Exploring a minibinder for a PqqD family protein

The target is a PqqD family protein from Lachnospiraceae, possibly one domain of it: METCRRVKIAVRRHVMYKRRERPYQKIKNDTRTLVLAGDQKSIIILNETAFVIWETCDGLNLRELVKKILELYKLPEEEYQATIENDCQNILTYLAENGLIKEYH

The starting design is a 68-residue minibinder: NEEEEEAEAEAEAAAAAEKLISERKFRRIPQNSSDEVEKHEKQGGSFFYVEDNGQKVKMIFIYAFFNQ

The predicted pose of the binder on its target:
Amino acid sequence: METCRRVKIAVRRHVMYKRRERPYQKIKNDTRTLVLAGDQKSIIILNETAFVIWETCDGLNLRELVKKILELYKLPEEEYQATIENDCQNILTYLAENGLIKEYH
Amino acid sequence: NEEEEEAEAEAEAAAAAEKLISERKFRRIPQNSSDEVEKHEKQGGSFFYVEDNGQKVKMIFIYAFFNQ
């Protein structure tokens, strides 16, 4: 059982993210962004941090992405690493589900 | 006030969705962003529909928890 959990953790650490180019528009006088989903039938509304994750994730694994987000927002790693990592994981999952990124190894 | 903010957001999202589908472009959405995060259980889990030329378009929120 622990061996199975270790294998799953190792695989996720090596997952890389590829940003997909999608039509998008920042909302004037707002921090949100509209993005046409990969299926071209849905419109995605990203808040500011979700948009930053989408723009930044290209060619990175989760750890690298978290580090870049912490640096971008000038947040101390020891206080915010877990919070930012959890956010990144959740957002990346939703981005992949909607065709805004791809996972690869 | 929540109802008013939701109605304004939905109306502007509908107009933007119509343009996006037709022109593959995006445009402005009404300013009511601060209250939408509080209404949804998880960022990216909530959605609503807008109409474009008699067809429904799904609008999906993907909101990071940390946004300050």

The binder's second strand pairs with the target strand at I43 to I45 through backbone hydrogen bonds. The following loop reaches target helices around T49, Y73 and I91, while the binder's second helix meets target Q25 and L34.

Every structure and outcome here is computed, and none is measured. Each mutant is compared with the parent sequence, the best design so far. Changed residues always belong to the binder.

1. I62 sits among target I44, L46, I91, Y94 and L95, and F66 against target Y73, L75 and I84. Is I62->W with F66->Y affinity-enhancing, affinity-reducing or affinity-neutral? Prediction: strongly affinity-reducing. No reliable bound arrangement emerges. Tryptophan may be too bulky for this hydrophobic pocket, though the tyrosine hydroxyl could also interfere.

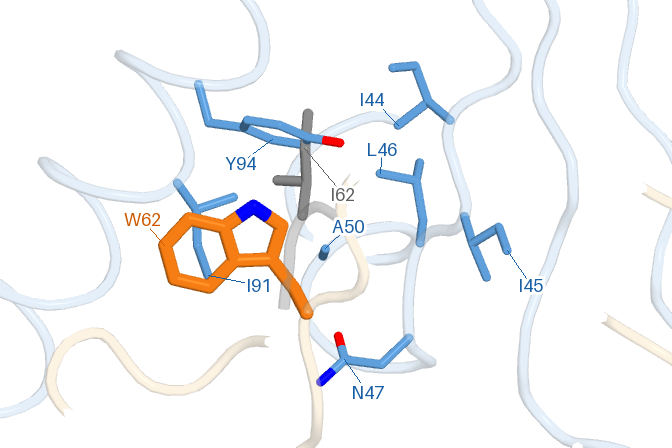
I62->W near target I44, L46, I91 and Y94, with the old side chain gray, the new one orange and target residues blue. Dashes in these pictures mark polar contacts in a single prediction; the discussion ignores those that don't recur across predictions.

2. F61 and Y63 both touch target I45, and Y63 hydrogen-bonds to target R32. Is binding worse or better with F61->H and Y63->F? Prediction: worse. The binder's placement becomes uncertain. Histidine is a more polar neighbour for isoleucine, and phenylalanine lacks a hydrogen-bonding hydroxyl, so either might contribute.

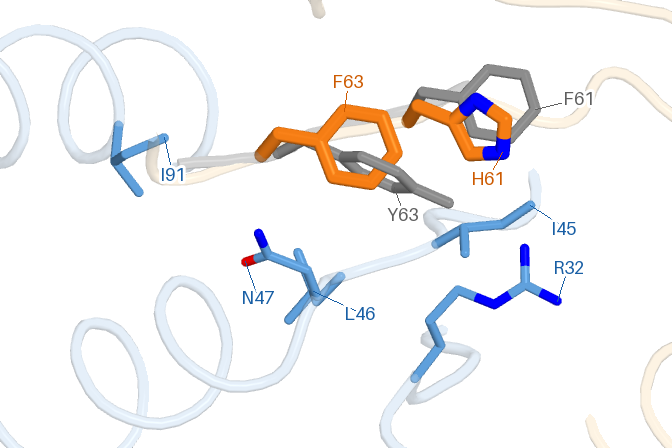
F61->H and Y63->F near target R32, I45 and N47.

3. In the second helix, F26 rests on target Q25, L34 and I43, while K42 has no lasting contact. Is F26->V with K42->D an upgrade? Prediction: no, more of a sidegrade, so the parent sequence stays. The binder shifts, and neither new residue holds onto the target. The contacts do not explain why losing the ring costs so little.

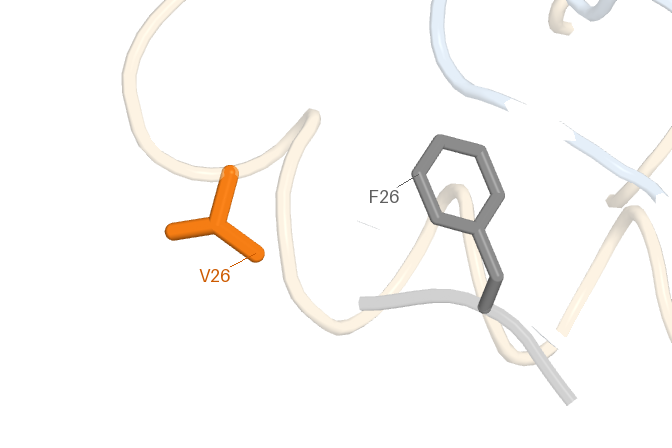
F26->V, with the old binder laid onto the new pose.

4. I60 and I62 both touch target I44 and supply backbone bonds to the paired strand. Is the I60->N, I62->M mutant going to bind worse? Prediction: yes, far worse. No convincing complex forms. Isoleucine's branched side chain favors strands, so losing both may loosen the pairing, and polar asparagine is probably a poor partner for target I44.

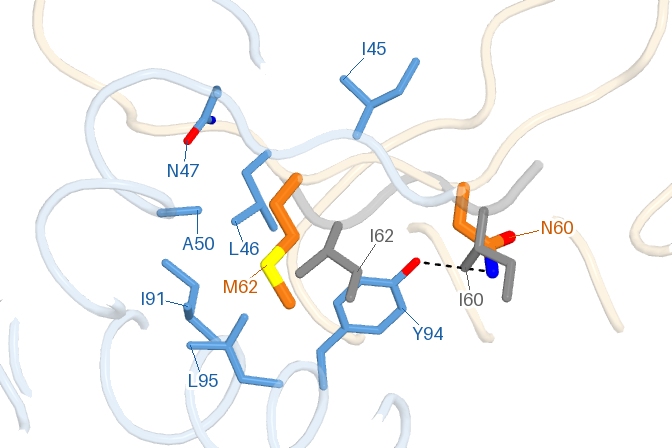
I60->N and I62->M near target I45, L46, I91 and Y94.

5. Loop residue L20 touches target L34, and A64 fits against target T49, A50 and I91. How would binding shift with L20->D and A64->L? Prediction: it would probably strengthen greatly, and this becomes the parent sequence. D20 has no stable partner, while L64 also reaches target I53 and D87. The binder repositions, gaining contacts with target P23, D30 and Q40 but losing its hydrogen bond to target R32. Fuller packing or the repositioning could be responsible.

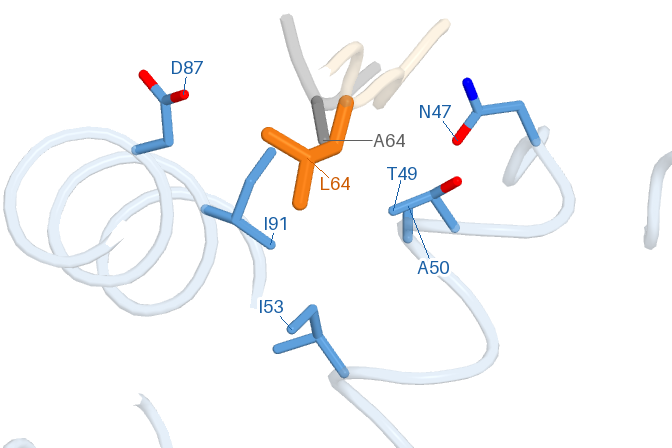
A64->L near target T49, A50, I53, D87 and I91.

6. F26 now spans target P23 to Q25, L34 to L36, and I43, while V37 touches target R32 and I45. What do F26->I and V37->L do to binding strength? Prediction: it decreases. L37 keeps the same partners, but I26 loses target Q25, V35 and I43. In this pose, a broad ring may cover the patch better.

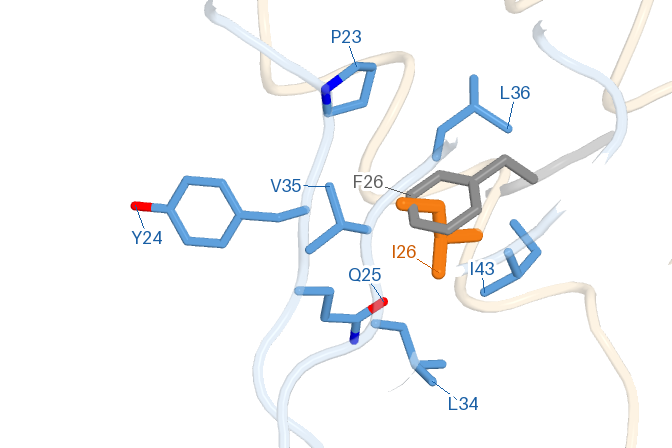
F26->I near target P23, Y24, Q25, L34 and L36.

7. On the pairing strand, I60 lies against target I44 and F61 against target I45. Does I60->M with F61->L enhance affinity, reduce it or leave it alone? Prediction: it reduces affinity sharply. The binder cannot be placed reliably. Both replacements are hydrophobic, which suggests that shape and strand preference matter too.

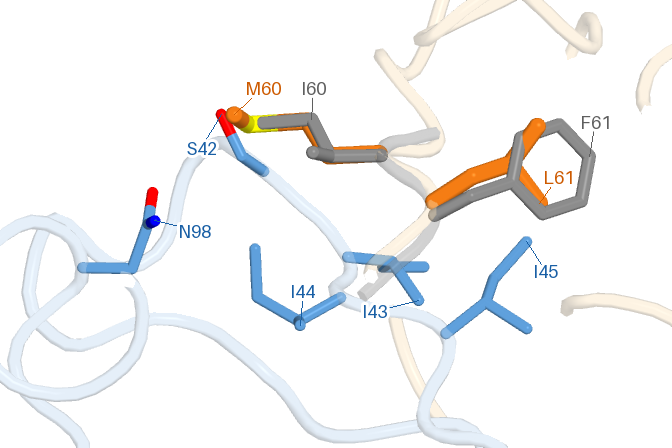
I60->M and F61->L near target I43, I44 and I45.

8. F48, on the first strand, touches target I45, and I62 meets target I44, L46, Y94 and L95. Is binding worse or better with F48->M and I62->T? Prediction: much worse. No clear binding mode remains. Threonine keeps the branching but would put a hydroxyl among greasy side chains, and losing the F48 ring may add to the cost.

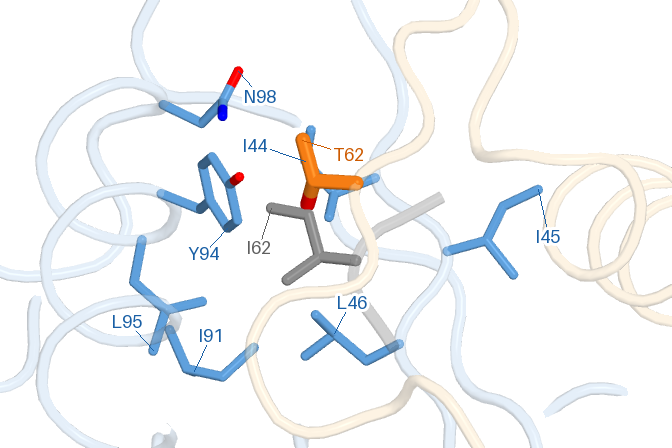
I62->T laid onto the earlier pose, near target I44, L46, Y94 and L95.

9. K58 forms a backbone bond with target I43, and F66 nestles among target T49, I69, Y73 and I84. Is K58->I with F66->R an upgrade? Prediction: no, a large downgrade. The complex is poorly defined. Placing a charge in a mostly hydrophobic patch is a plausible cause, though K58->I is not tested alone.

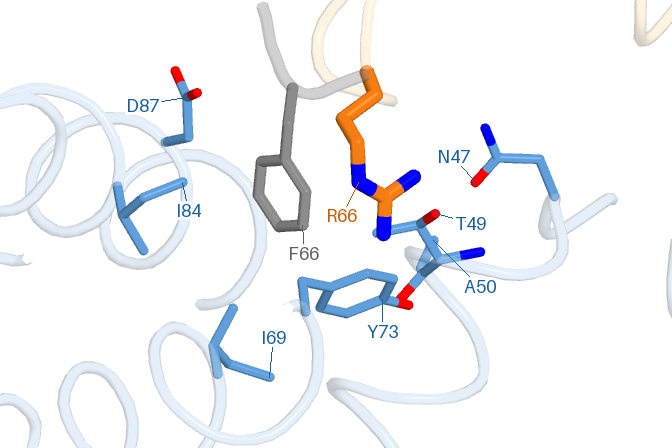
F66->R laid onto the earlier pose, near target I69, Y73 and I84.

10. V37 touches target R32 and I45, and Y63 covers both along with target L46 and N47. Is the V37->I, Y63->T mutant going to bind worse? Prediction: yes, worse. I37 keeps its partners, but T63 reaches only target N47. A new salt bridge from binder E18 to target R22 apparently cannot offset the lost aromatic surface.

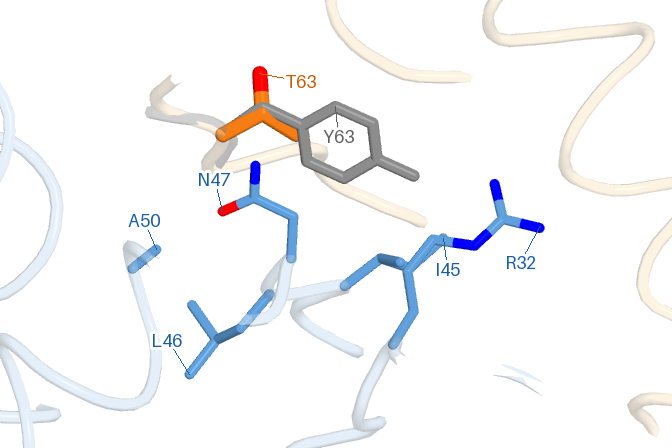
Y63->T near target R32, I45, L46 and N47.

11. P30, in the second helix, has no lasting contact, while L64 touches target T49, A50, I53, D87 and I91. How would binding shift with P30->A and L64->A? Prediction: it would probably strengthen greatly, and both changes are carried forward. A30 meets target Q25, and A64 keeps target T49 and I91. Binder I62 regains target I91, and binder Y63 its hydrogen bond to target R32. Removing proline may regularise the helix, while the smaller residue 64 may let its neighbours settle.

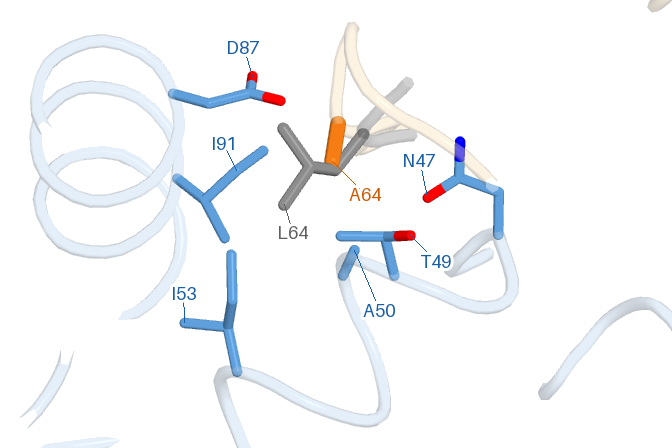
L64->A near target N47, T49, I53 and I91.

12. S34 only grazes target I27 and K28, and Y63 hydrogen-bonds to target R32. What do S34->D and Y63->F do to binding strength? Prediction: it is essentially unaffected, and neither is kept. D34 touches target K28, and F63 preserves the ring's packing without the hydrogen bond. The hydroxyl seems dispensable, which casts suspicion on F61->H in mutant 2, although the parent sequence differs.

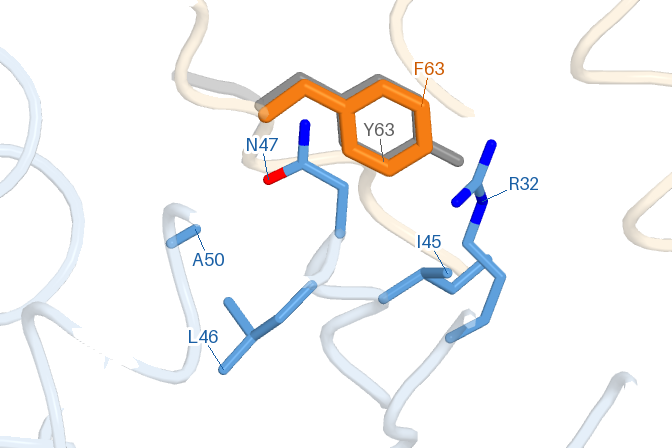
Y63->F near target R32, I45, L46 and N47.

13. E18 has no regular partner, while F66 lies against target Y73, L75, Y80 and I84. Is E18->K with F66->I affinity-enhancing, affinity-reducing or affinity-neutral? Prediction: affinity-enhancing, giving a new parent sequence. I66 retains target Y73 and I84. Target K41 gains a backbone hydrogen bond with binder K18 and a salt bridge with binder D20. Closer engagement there may explain the gain, but neither change is isolated.

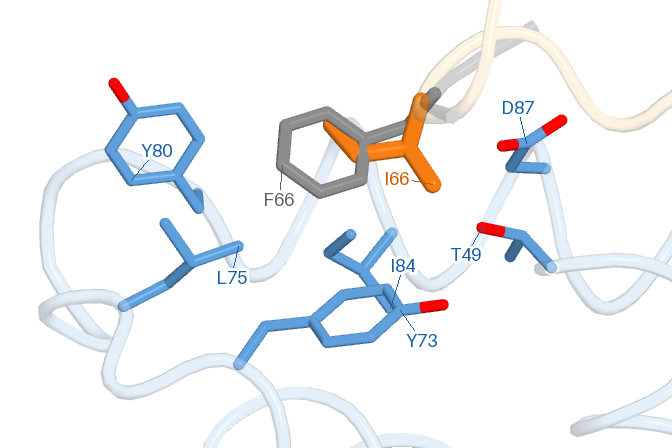
F66->I near target Y73, L75, Y80 and I84.

14. I21 sits against target L36 and Q40 to S42, and the F65 backbone bonds to target D87. Is binding worse or better with I21->L and F65->H? Prediction: worse. Neither replacement maintains contact, and binder D20 loses its salt bridge. Isoleucine's shape may anchor that loop, though histidine could share the blame.

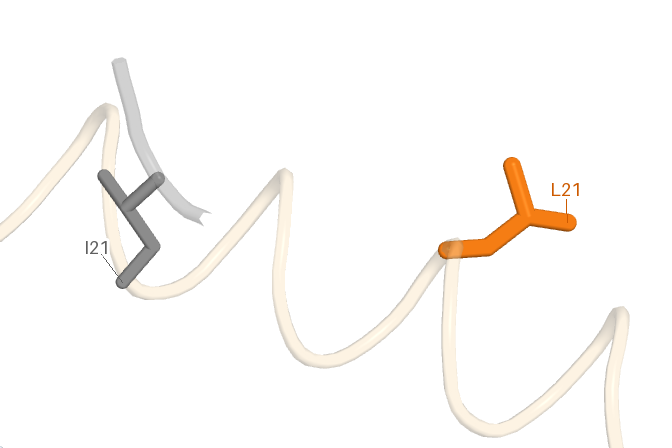
I21->L, with the old binder laid onto the new pose.

15. D20 touches target Q40 and forms a salt bridge with target K41, while E38 touches target K28. Is D20->L with E38->D an upgrade? Prediction: no, a sidegrade, and it is not kept. L20 lies against target Q40 and K41, and D38 forms a salt bridge with target K28. One charge pair may make up for the other.

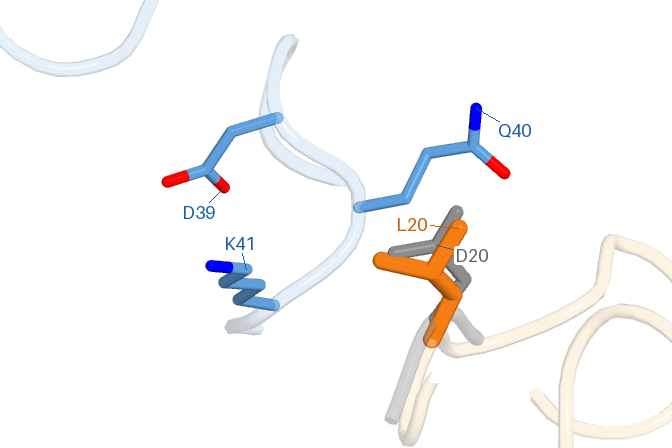
D20->L near target D39, Q40 and K41.

16. Binder E41 forms salt bridges with target K28 and R32, and M59 covers target L34, I43 and I45. Is the E41->K, M59->K mutant going to bind worse? Prediction: yes, far worse. No dependable pose is found. One lysine would face positive charges and the other a hydrophobic surface, so either could be disruptive.

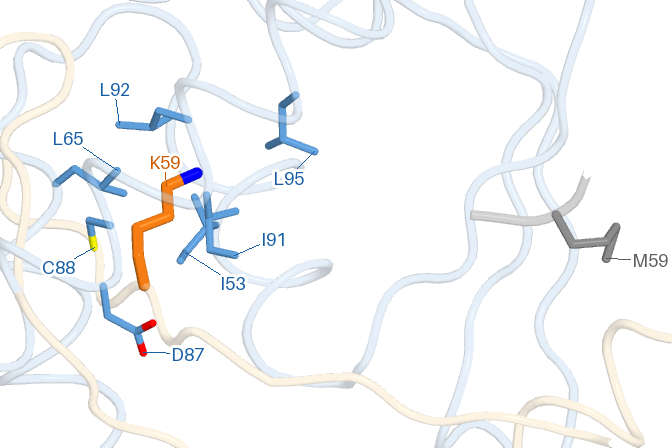
M59->K laid onto the earlier pose, with target I53, I91, L92 and L95 drawn.

17. K19 just brushes target Q40 and K41, and D20 holds the salt bridge to the latter. How would binding shift with K19->G and D20->L? Prediction: it would probably not shift, so the parent sequence stays. G19 skims target K41, and L20 rests on target Q40 and K41. The salt bridge again looks replaceable.

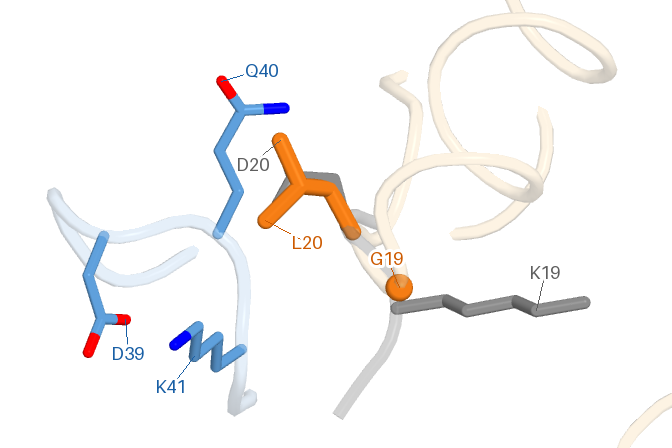
K19->G and D20->L near target D39, Q40 and K41.

The best design is mutant 13, which carries E18->K, L20->D, P30->A and F66->I relative to the start. It is predicted to bind far better than the starting design, with a confidently modelled interface.

Its sequence is: NEEEEEAEAEAEAAAAAKKDISERKFRRIAQNSSDEVEKHEKQGGSFFYVEDNGQKVKMIFIYAFINQ

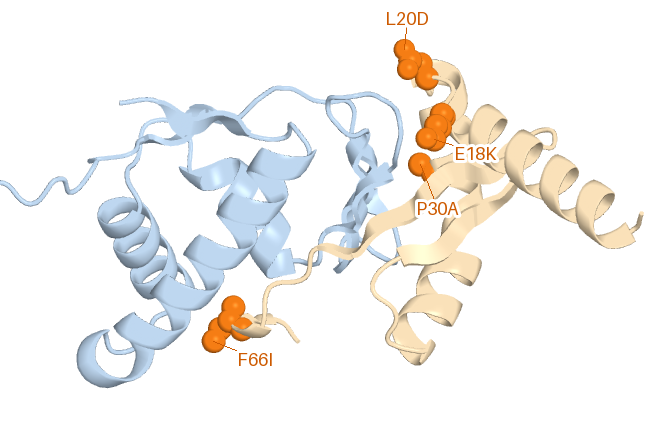
The final complex, with the target pale blue, the binder pale orange and side chains that differ from the start as orange spheres.

The predictions favor a binder whose residues 58 to 62 pair with target I43 to I45, using hydrophobic M59, branched I60 and I62, and aromatic F61. Every mutant altering this strand fares worse, although each carries two changes. In the following loop, they favor an aromatic ring at 63 and a hydrophobic residue such as isoleucine or phenylalanine at 66, while alanine suffices at 64.

Elsewhere on the binder, the favored design has isoleucine at 21, phenylalanine at 26, alanine in place of proline at 30, and an acidic residue at 41 facing target K28 and R32. Positions 19, 20, 34 and 38 appear more tolerant. The predictions argue against positive charges at 41, 59 or 66, polar residues in the strand's hydrophobic stretch, and any reshaping of I62.